# Tuning a minibinder against a MoaF-like domain

The target is a MoaF-like domain-containing protein, possibly just one domain of it. Its site combines strands bearing aromatic, aliphatic and acidic side chains with neighbouring polar loops.

Target sequence: MTAALPGFAGRTYLFEVDNGAAFRNSYSADGTRLRWEGLGESAGQYEDVPLHTAAIAPGIWFISWTERSGITVSHVMDLNSLTVKVFWTWEGETGRVGELHTGTLTPA

Starting 78-residue minibinder: QELPEQIKETDPEKRARLLDRMRALIAREVRRGASEESKEELRQELNDLLIRNYGAKEFIFVDMSLSQMHEYVERLFQ

Predicted complex (target, then binder):
């Protein structure tokens, strides 16, 4: 038996974060990759990354990736409500720093 | 003694580490939402790196957008 595709596979979303950051997130047809593209003041910033994913519950996904810069990003994506809890980390002056944010998805 | 020429004369490994540091600051800014306040902090941080390493002029990145700062940094280190 083949595994069912995750609900985000092949979809593109406008992802808006509670701190004002915004992205166009395009998930590959097989659900294994993301191309994120910054919007507004972040226009021109982008990266295509492989994803680590796990199903949490019907319509709810844990999604995680690493970026070339060393930033890590983890989402709890709820496709039932089109919301995301996001945790990202970077290397700060005295060690890794992390921030928790919320955001929304709008199908594009 | 112009900045691009100073950068070209830098030890290649030191130059690469500096470029990587500047790139990481820009990437962090993407996640911080690029408010006017956070962009101004980024401008100052990038400028400070160039001042400390090369004695560069102040305010190199004035009024630049995030993408303009990124493009300028990449051009400087070509």

Initially, binder helix 2 lies against target Phe23, Trp36, Ile71, Trp88 and Trp90, while helix 4 meets the target loop from Glu41 to Gln45. All structures and outcomes here are computed, reflecting predicted interface quality with no experiment behind them.

## 1. Ser67Thr

Ser67Thr gives a predicted gain and becomes the best design so far. On helix 4, serine hydrogen-bonds to the backbone of target Ala43. Threonine preserves that bond and adds one to target Gln45, which may account for the gain in this background.

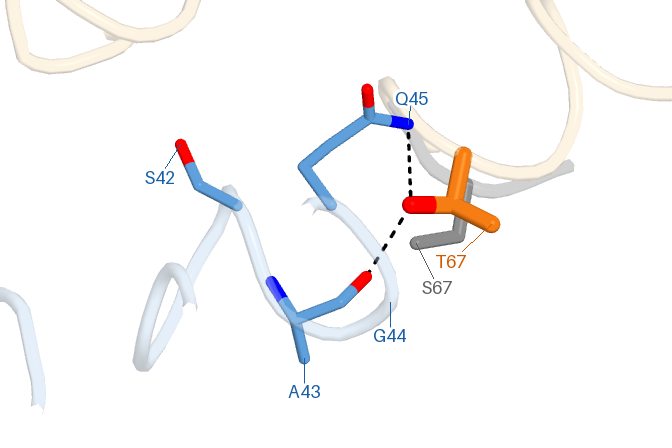
Ser67Thr beside target Ala43 and Gln45, with the old side chain gray, the new one orange and target residues blue. Dashes in these pictures mark polar contacts in a single prediction; the text goes by what most predictions agree on, which may be fewer bonds.

## 2. Ala27Glu/Arg28Tyr/Arg31Leu

With Ala27Glu/Arg28Tyr/Arg31Leu, predicted affinity falls sharply, and the binder cannot be placed reliably. The original helix 2 residues all touch the target: Ala27 meets Ile71, Arg28 meets Trp90, and Arg31 forms a salt bridge with Glu67. Removing that bridge and putting a charge against isoleucine could both hurt, but their effects cannot be separated.

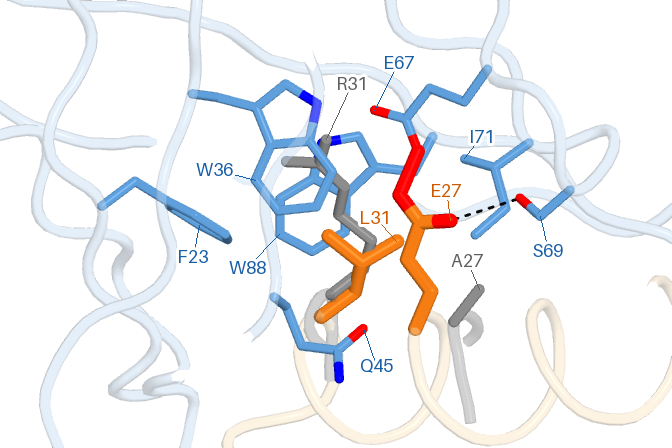
Arg31Leu and Ala27Glu with target Phe23, Glu67, Ile71 and Trp88.

## 3. Val30Pro

Val30Pro brings a large predicted loss. Valine nestles against target Phe23, Trp36 and Gln45, whereas the mutant has no dependable bound model. Proline lacks a backbone amide hydrogen and probably distorts helix 2 at this contact.

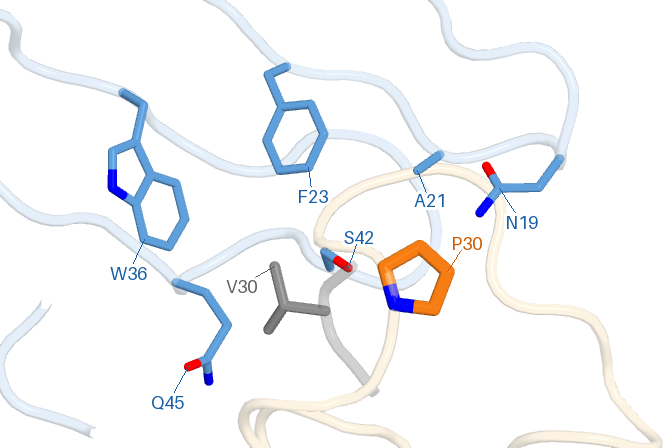
Val30Pro laid onto the earlier pose, near target Phe23, Trp36 and Gln45.

## 4. Arg31Ile

Arg31Ile is expected to reduce affinity. Isoleucine retains the backbone hydrogen bond to target Asn19 and the contact with Trp88, trading target Phe23 for Ile71 and Trp90. However, the salt bridge to target Glu67 disappears, as do binder Arg32's contacts with target Trp90 and Glu99 and binder Thr67's bond to target Gln45. Hydrophobic packing apparently cannot replace those interactions.

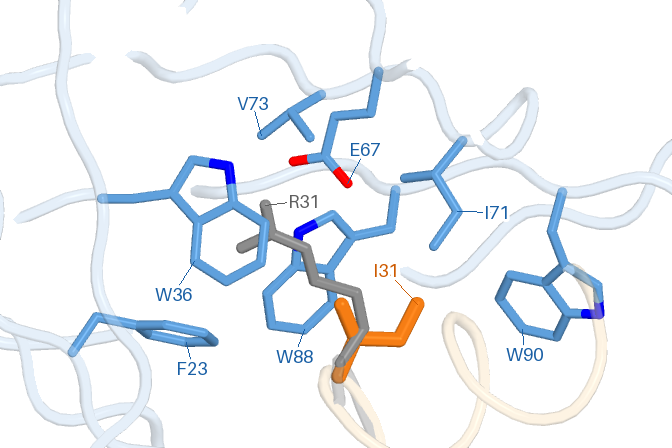
Arg31Ile among target Phe23, Glu67, Ile71, Trp88 and Trp90.

## 5. Arg32Met

Arg32Met leaves predicted affinity about the same and is not kept. On helix 2, arginine rests on target Trp90 and pairs with Glu99, while methionine only grazes target Asn19 and Trp88. This salt bridge seems dispensable, perhaps because water competes well for its charges.

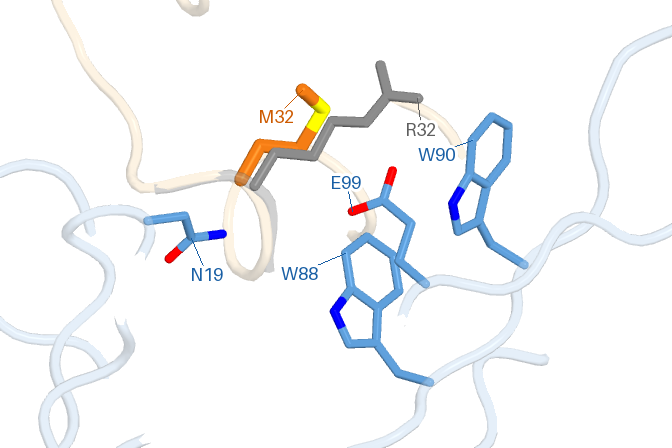
Arg32Met with target Asn19, Trp88, Trp90 and Glu99.

## 6. Ile60Val

Predicted affinity holds steady with Ile60Val, so isoleucine stays. Neither side chain at this binder loop position makes lasting contact with the target, consistent with one methyl group mattering little.

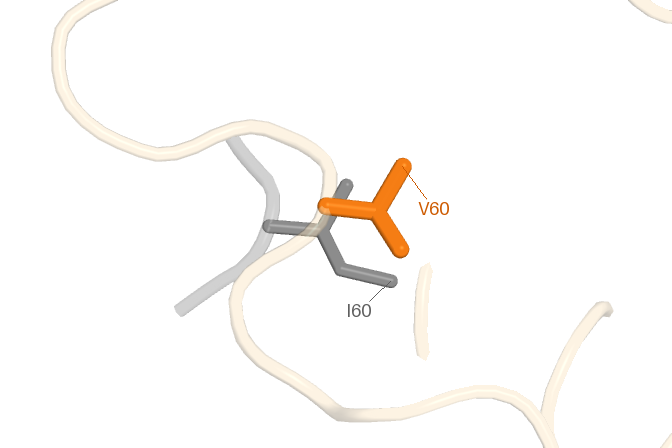
Ile60Val, with no target residue close enough to draw.

## 7. Leu66Tyr

Leu66Tyr is expected to reduce affinity greatly. Leucine on helix 4 leans against target Ser42, but with tyrosine the binder's placement becomes uncertain. The rigid aromatic ring may be too bulky beside this loop.

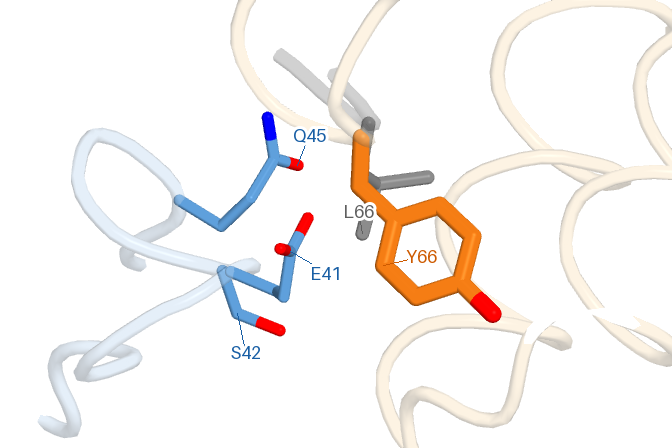
Leu66Tyr beside target Glu41, Ser42 and Gln45.

## 8. Arg21Asn/Ala27Phe/Gly33Ile

Arg21Asn/Ala27Phe/Gly33Ile produces a large predicted loss, with no trustworthy pose. Beforehand, binder Arg21 pairs with target Glu93, Ala27 touches target Ile71, and loop residue Gly33 skims target Asn19, Gly20 and Ala21. Lost charge, crowding and loop strain are all plausible, and no single mutation can be blamed.

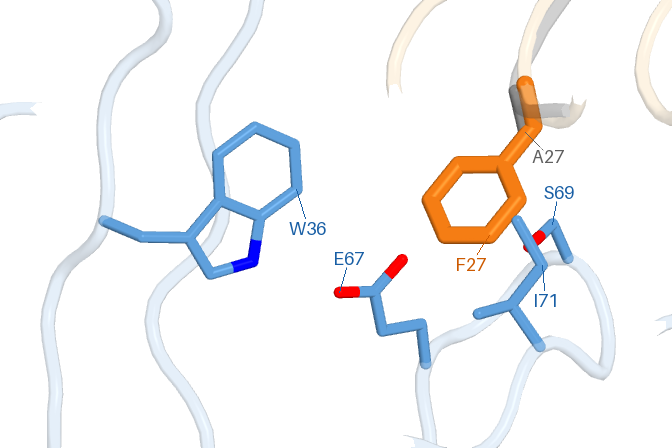
Ala27Phe laid onto the earlier pose, near target Trp36, Glu67, Ser69 and Ile71.

## 9. Leu66Val

Predicted affinity rises with Leu66Val, which joins Thr67 in the best design so far. Where leucine touches target Ser42, valine sits against target Glu41 and forms a backbone-to-backbone hydrogen bond with it. Binder Val30 and Lys39 also gain packing against target Ser42 and Glu41, respectively. The shorter side chain may let the backbones approach more closely.

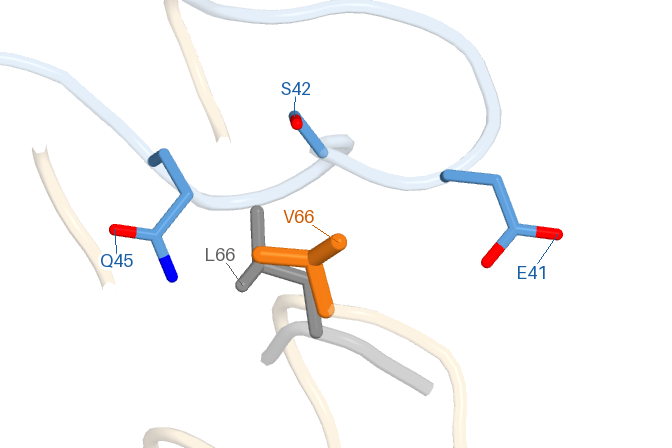
Leu66Val beside target Glu41, Ser42 and Gln45.

## 10. Ala24Val/Glu29Asp/Val66Glu

Ala24Val/Glu29Asp/Val66Glu is expected to enhance affinity, and all three mutations carry forward. On helix 2, Ala24 only brushes target Ser69, whereas valine reaches target Trp90, a suitable hydrophobic partner. Binder position 29 has no persistent contact either way. Glu66 exchanges valine's contacts with target Glu41 for packing and a hydrogen bond with target Ser42.

Elsewhere, binder Arg21 gains a hydrogen bond to the backbone of target Glu91, while some packing along the Glu41 loop is lost. The credit belongs to the combination.

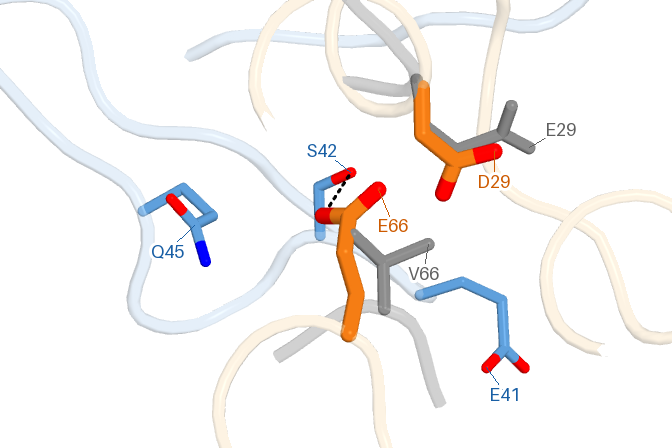
Val66Glu and Glu29Asp with target Glu41, Ser42 and Gln45.

## 11. Val24Tyr

With Val24Tyr, predicted affinity falls steeply. Valine fits against target Trp90, while the mutant yields no reliable complex. Since both alanine and valine are accommodated here, tyrosine probably exceeds the available space.

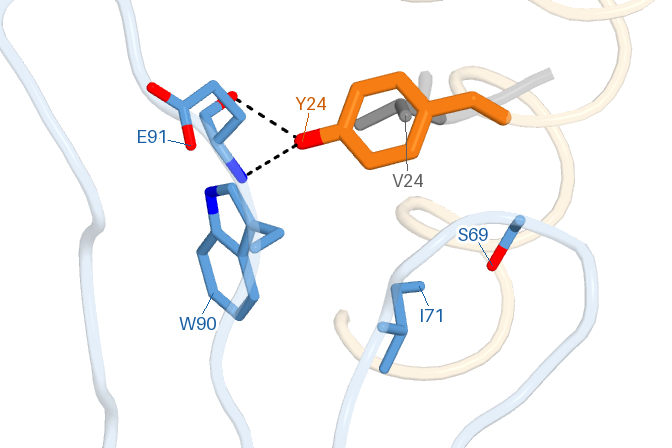
Val24Tyr near target Ser69, Ile71, Trp90 and Glu91.

## 12. Arg21Leu

Arg21Leu causes a large predicted loss. Arginine donates a hydrogen bond to the backbone of target Glu91, which leucine's side chain cannot do, and leucine finds no stable partner. Although new contacts appear elsewhere, binder Glu66 loses its packing against target Ser42, and binder His70 its bond to target Gln45. Arg21 may therefore help orient the whole binder.

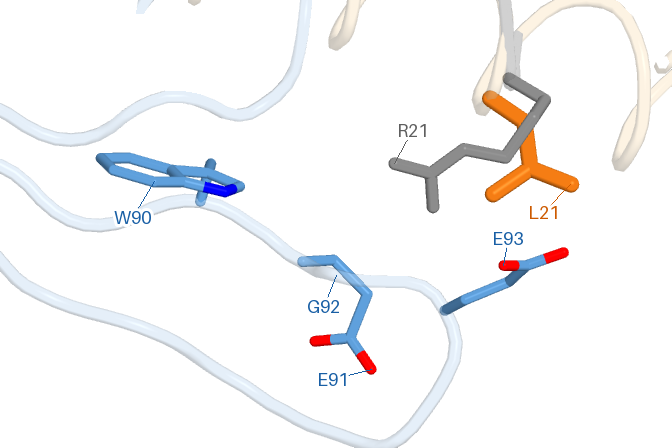
Arg21Leu near target Trp90, Glu91, Gly92 and Glu93.

## 13. Ser35Thr

Ser35Thr delivers a predicted gain and enters the best design so far. Serine in this binder loop has no regular target contact, and threonine only just reaches target Glu41. The benefit may be indirect, since binder Arg23, Arg31 and His70 gain packing against target Ser69, Val73 and Gln45, respectively.

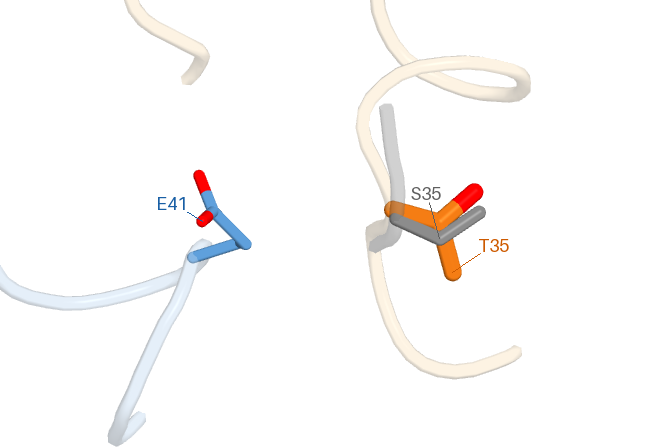
Ser35Thr beside target Glu41.

## 14. Val30Gly

Val30Gly is expected to reduce affinity severely. It removes the side chain lying against target Phe23, Trp36 and Gln45, and no convincing pose remains. Glycine, like proline, also tends to destabilize helices, so both packing and helix stability may contribute.

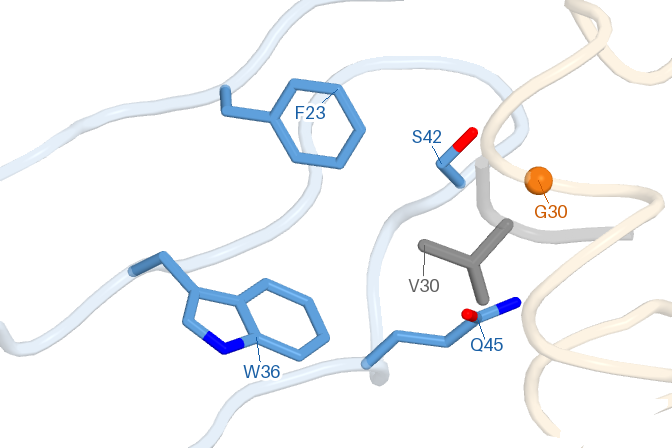
Val30Gly with target Phe23, Trp36, Ser42 and Gln45.

## 15. Phe59Asp

Predicted affinity falls markedly with Phe59Asp. Neither residue in this binder loop consistently touches the target, so direct contacts do not explain it. Binder Arg23 and Arg31 lose packing against target Ser69 and Val73, possibly because the phenylalanine supports the binder's own fold.

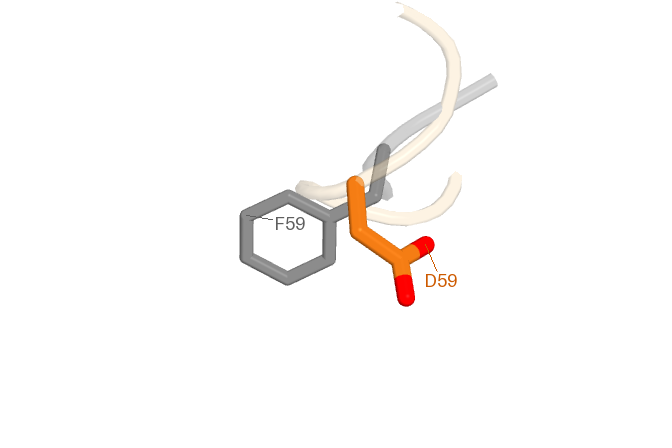
Phe59Asp, with no target residue near enough to show.

## 16. Thr67Ser

The reversion Thr67Ser leaves predicted affinity essentially unchanged, and threonine is retained. Both residues bond to the backbone of target Ala43 and touch Gly44. Serine contacts target Gln45 without threonine's hydrogen bond, but binder Glu66 now supplies one. That compensation could explain why threonine matters less than it does alongside Leu66.

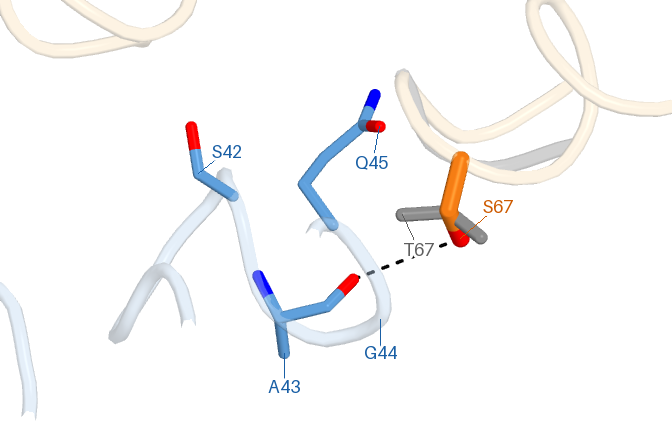
Thr67Ser beside target Ala43, Gly44 and Gln45.

## 17. Ile51Glu

Ile51Glu makes no appreciable difference to predicted affinity and is not adopted. Neither residue at this helix 3 position engages the target steadily, which may be why the added charge is tolerated.

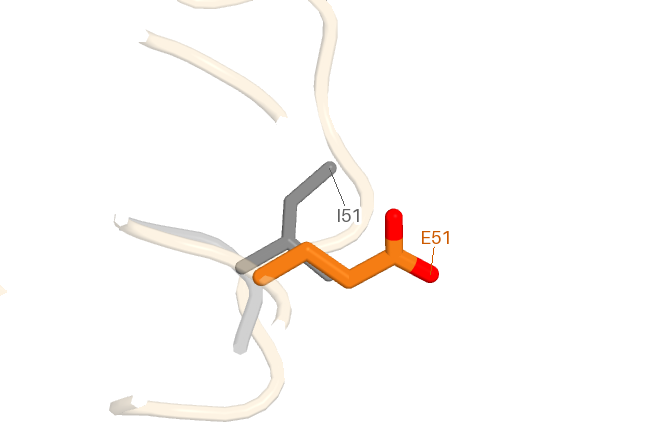
Ile51Glu, with no target residue within drawing range.

## What this target wants from a binder

The overall best design carries Ala24Val/Glu29Asp/Ser35Thr/Leu66Glu/Ser67Thr, a large predicted gain over the start with a confidently modelled interface.

Final sequence: QELPEQIKETDPEKRARLLDRMRVLIARDVRRGATEESKEELRQELNDLLIRNYGAKEFIFVDMSETQMHEYVERLFQ

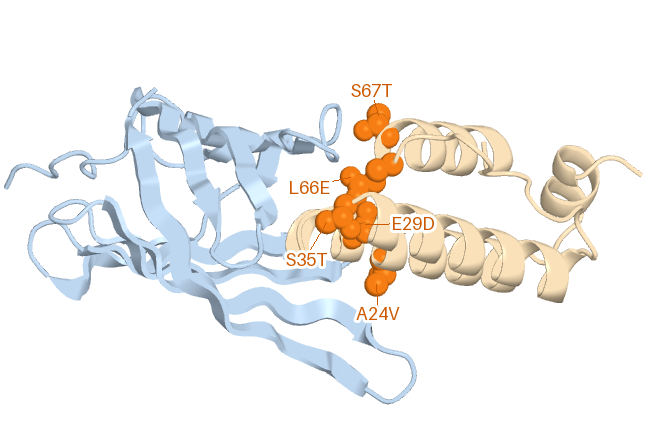
The final complex, with the target pale blue, the binder pale orange and side chains that differ from the start as orange spheres.

The predictions favor an intact helix 2 with compact hydrophobic side chains facing the target's strands: Val24 against Trp90, Ala27 against Ile71, and Val30 against Phe23 and Trp36. They also favor arginine at binder position 21, reaching the backbone of target Glu91, and at 31, combining aromatic packing with a salt bridge to target Glu67. Binder Arg32 appears more negotiable.

Along the target's Glu41 to Gln45 loop, the models favor a small hydroxyl residue at binder position 67, threonine at 35, and valine or glutamate at 66, although glutamate is tested only in combination. Binder Lys39 and His70 also contact this loop but are never varied.

The predictions argue against tyrosine at binder positions 24 and 66, proline or glycine at 30, and aliphatic replacements for Arg21 or Arg31. They also favor keeping binder Phe59 over aspartate, even though it sits outside the interface.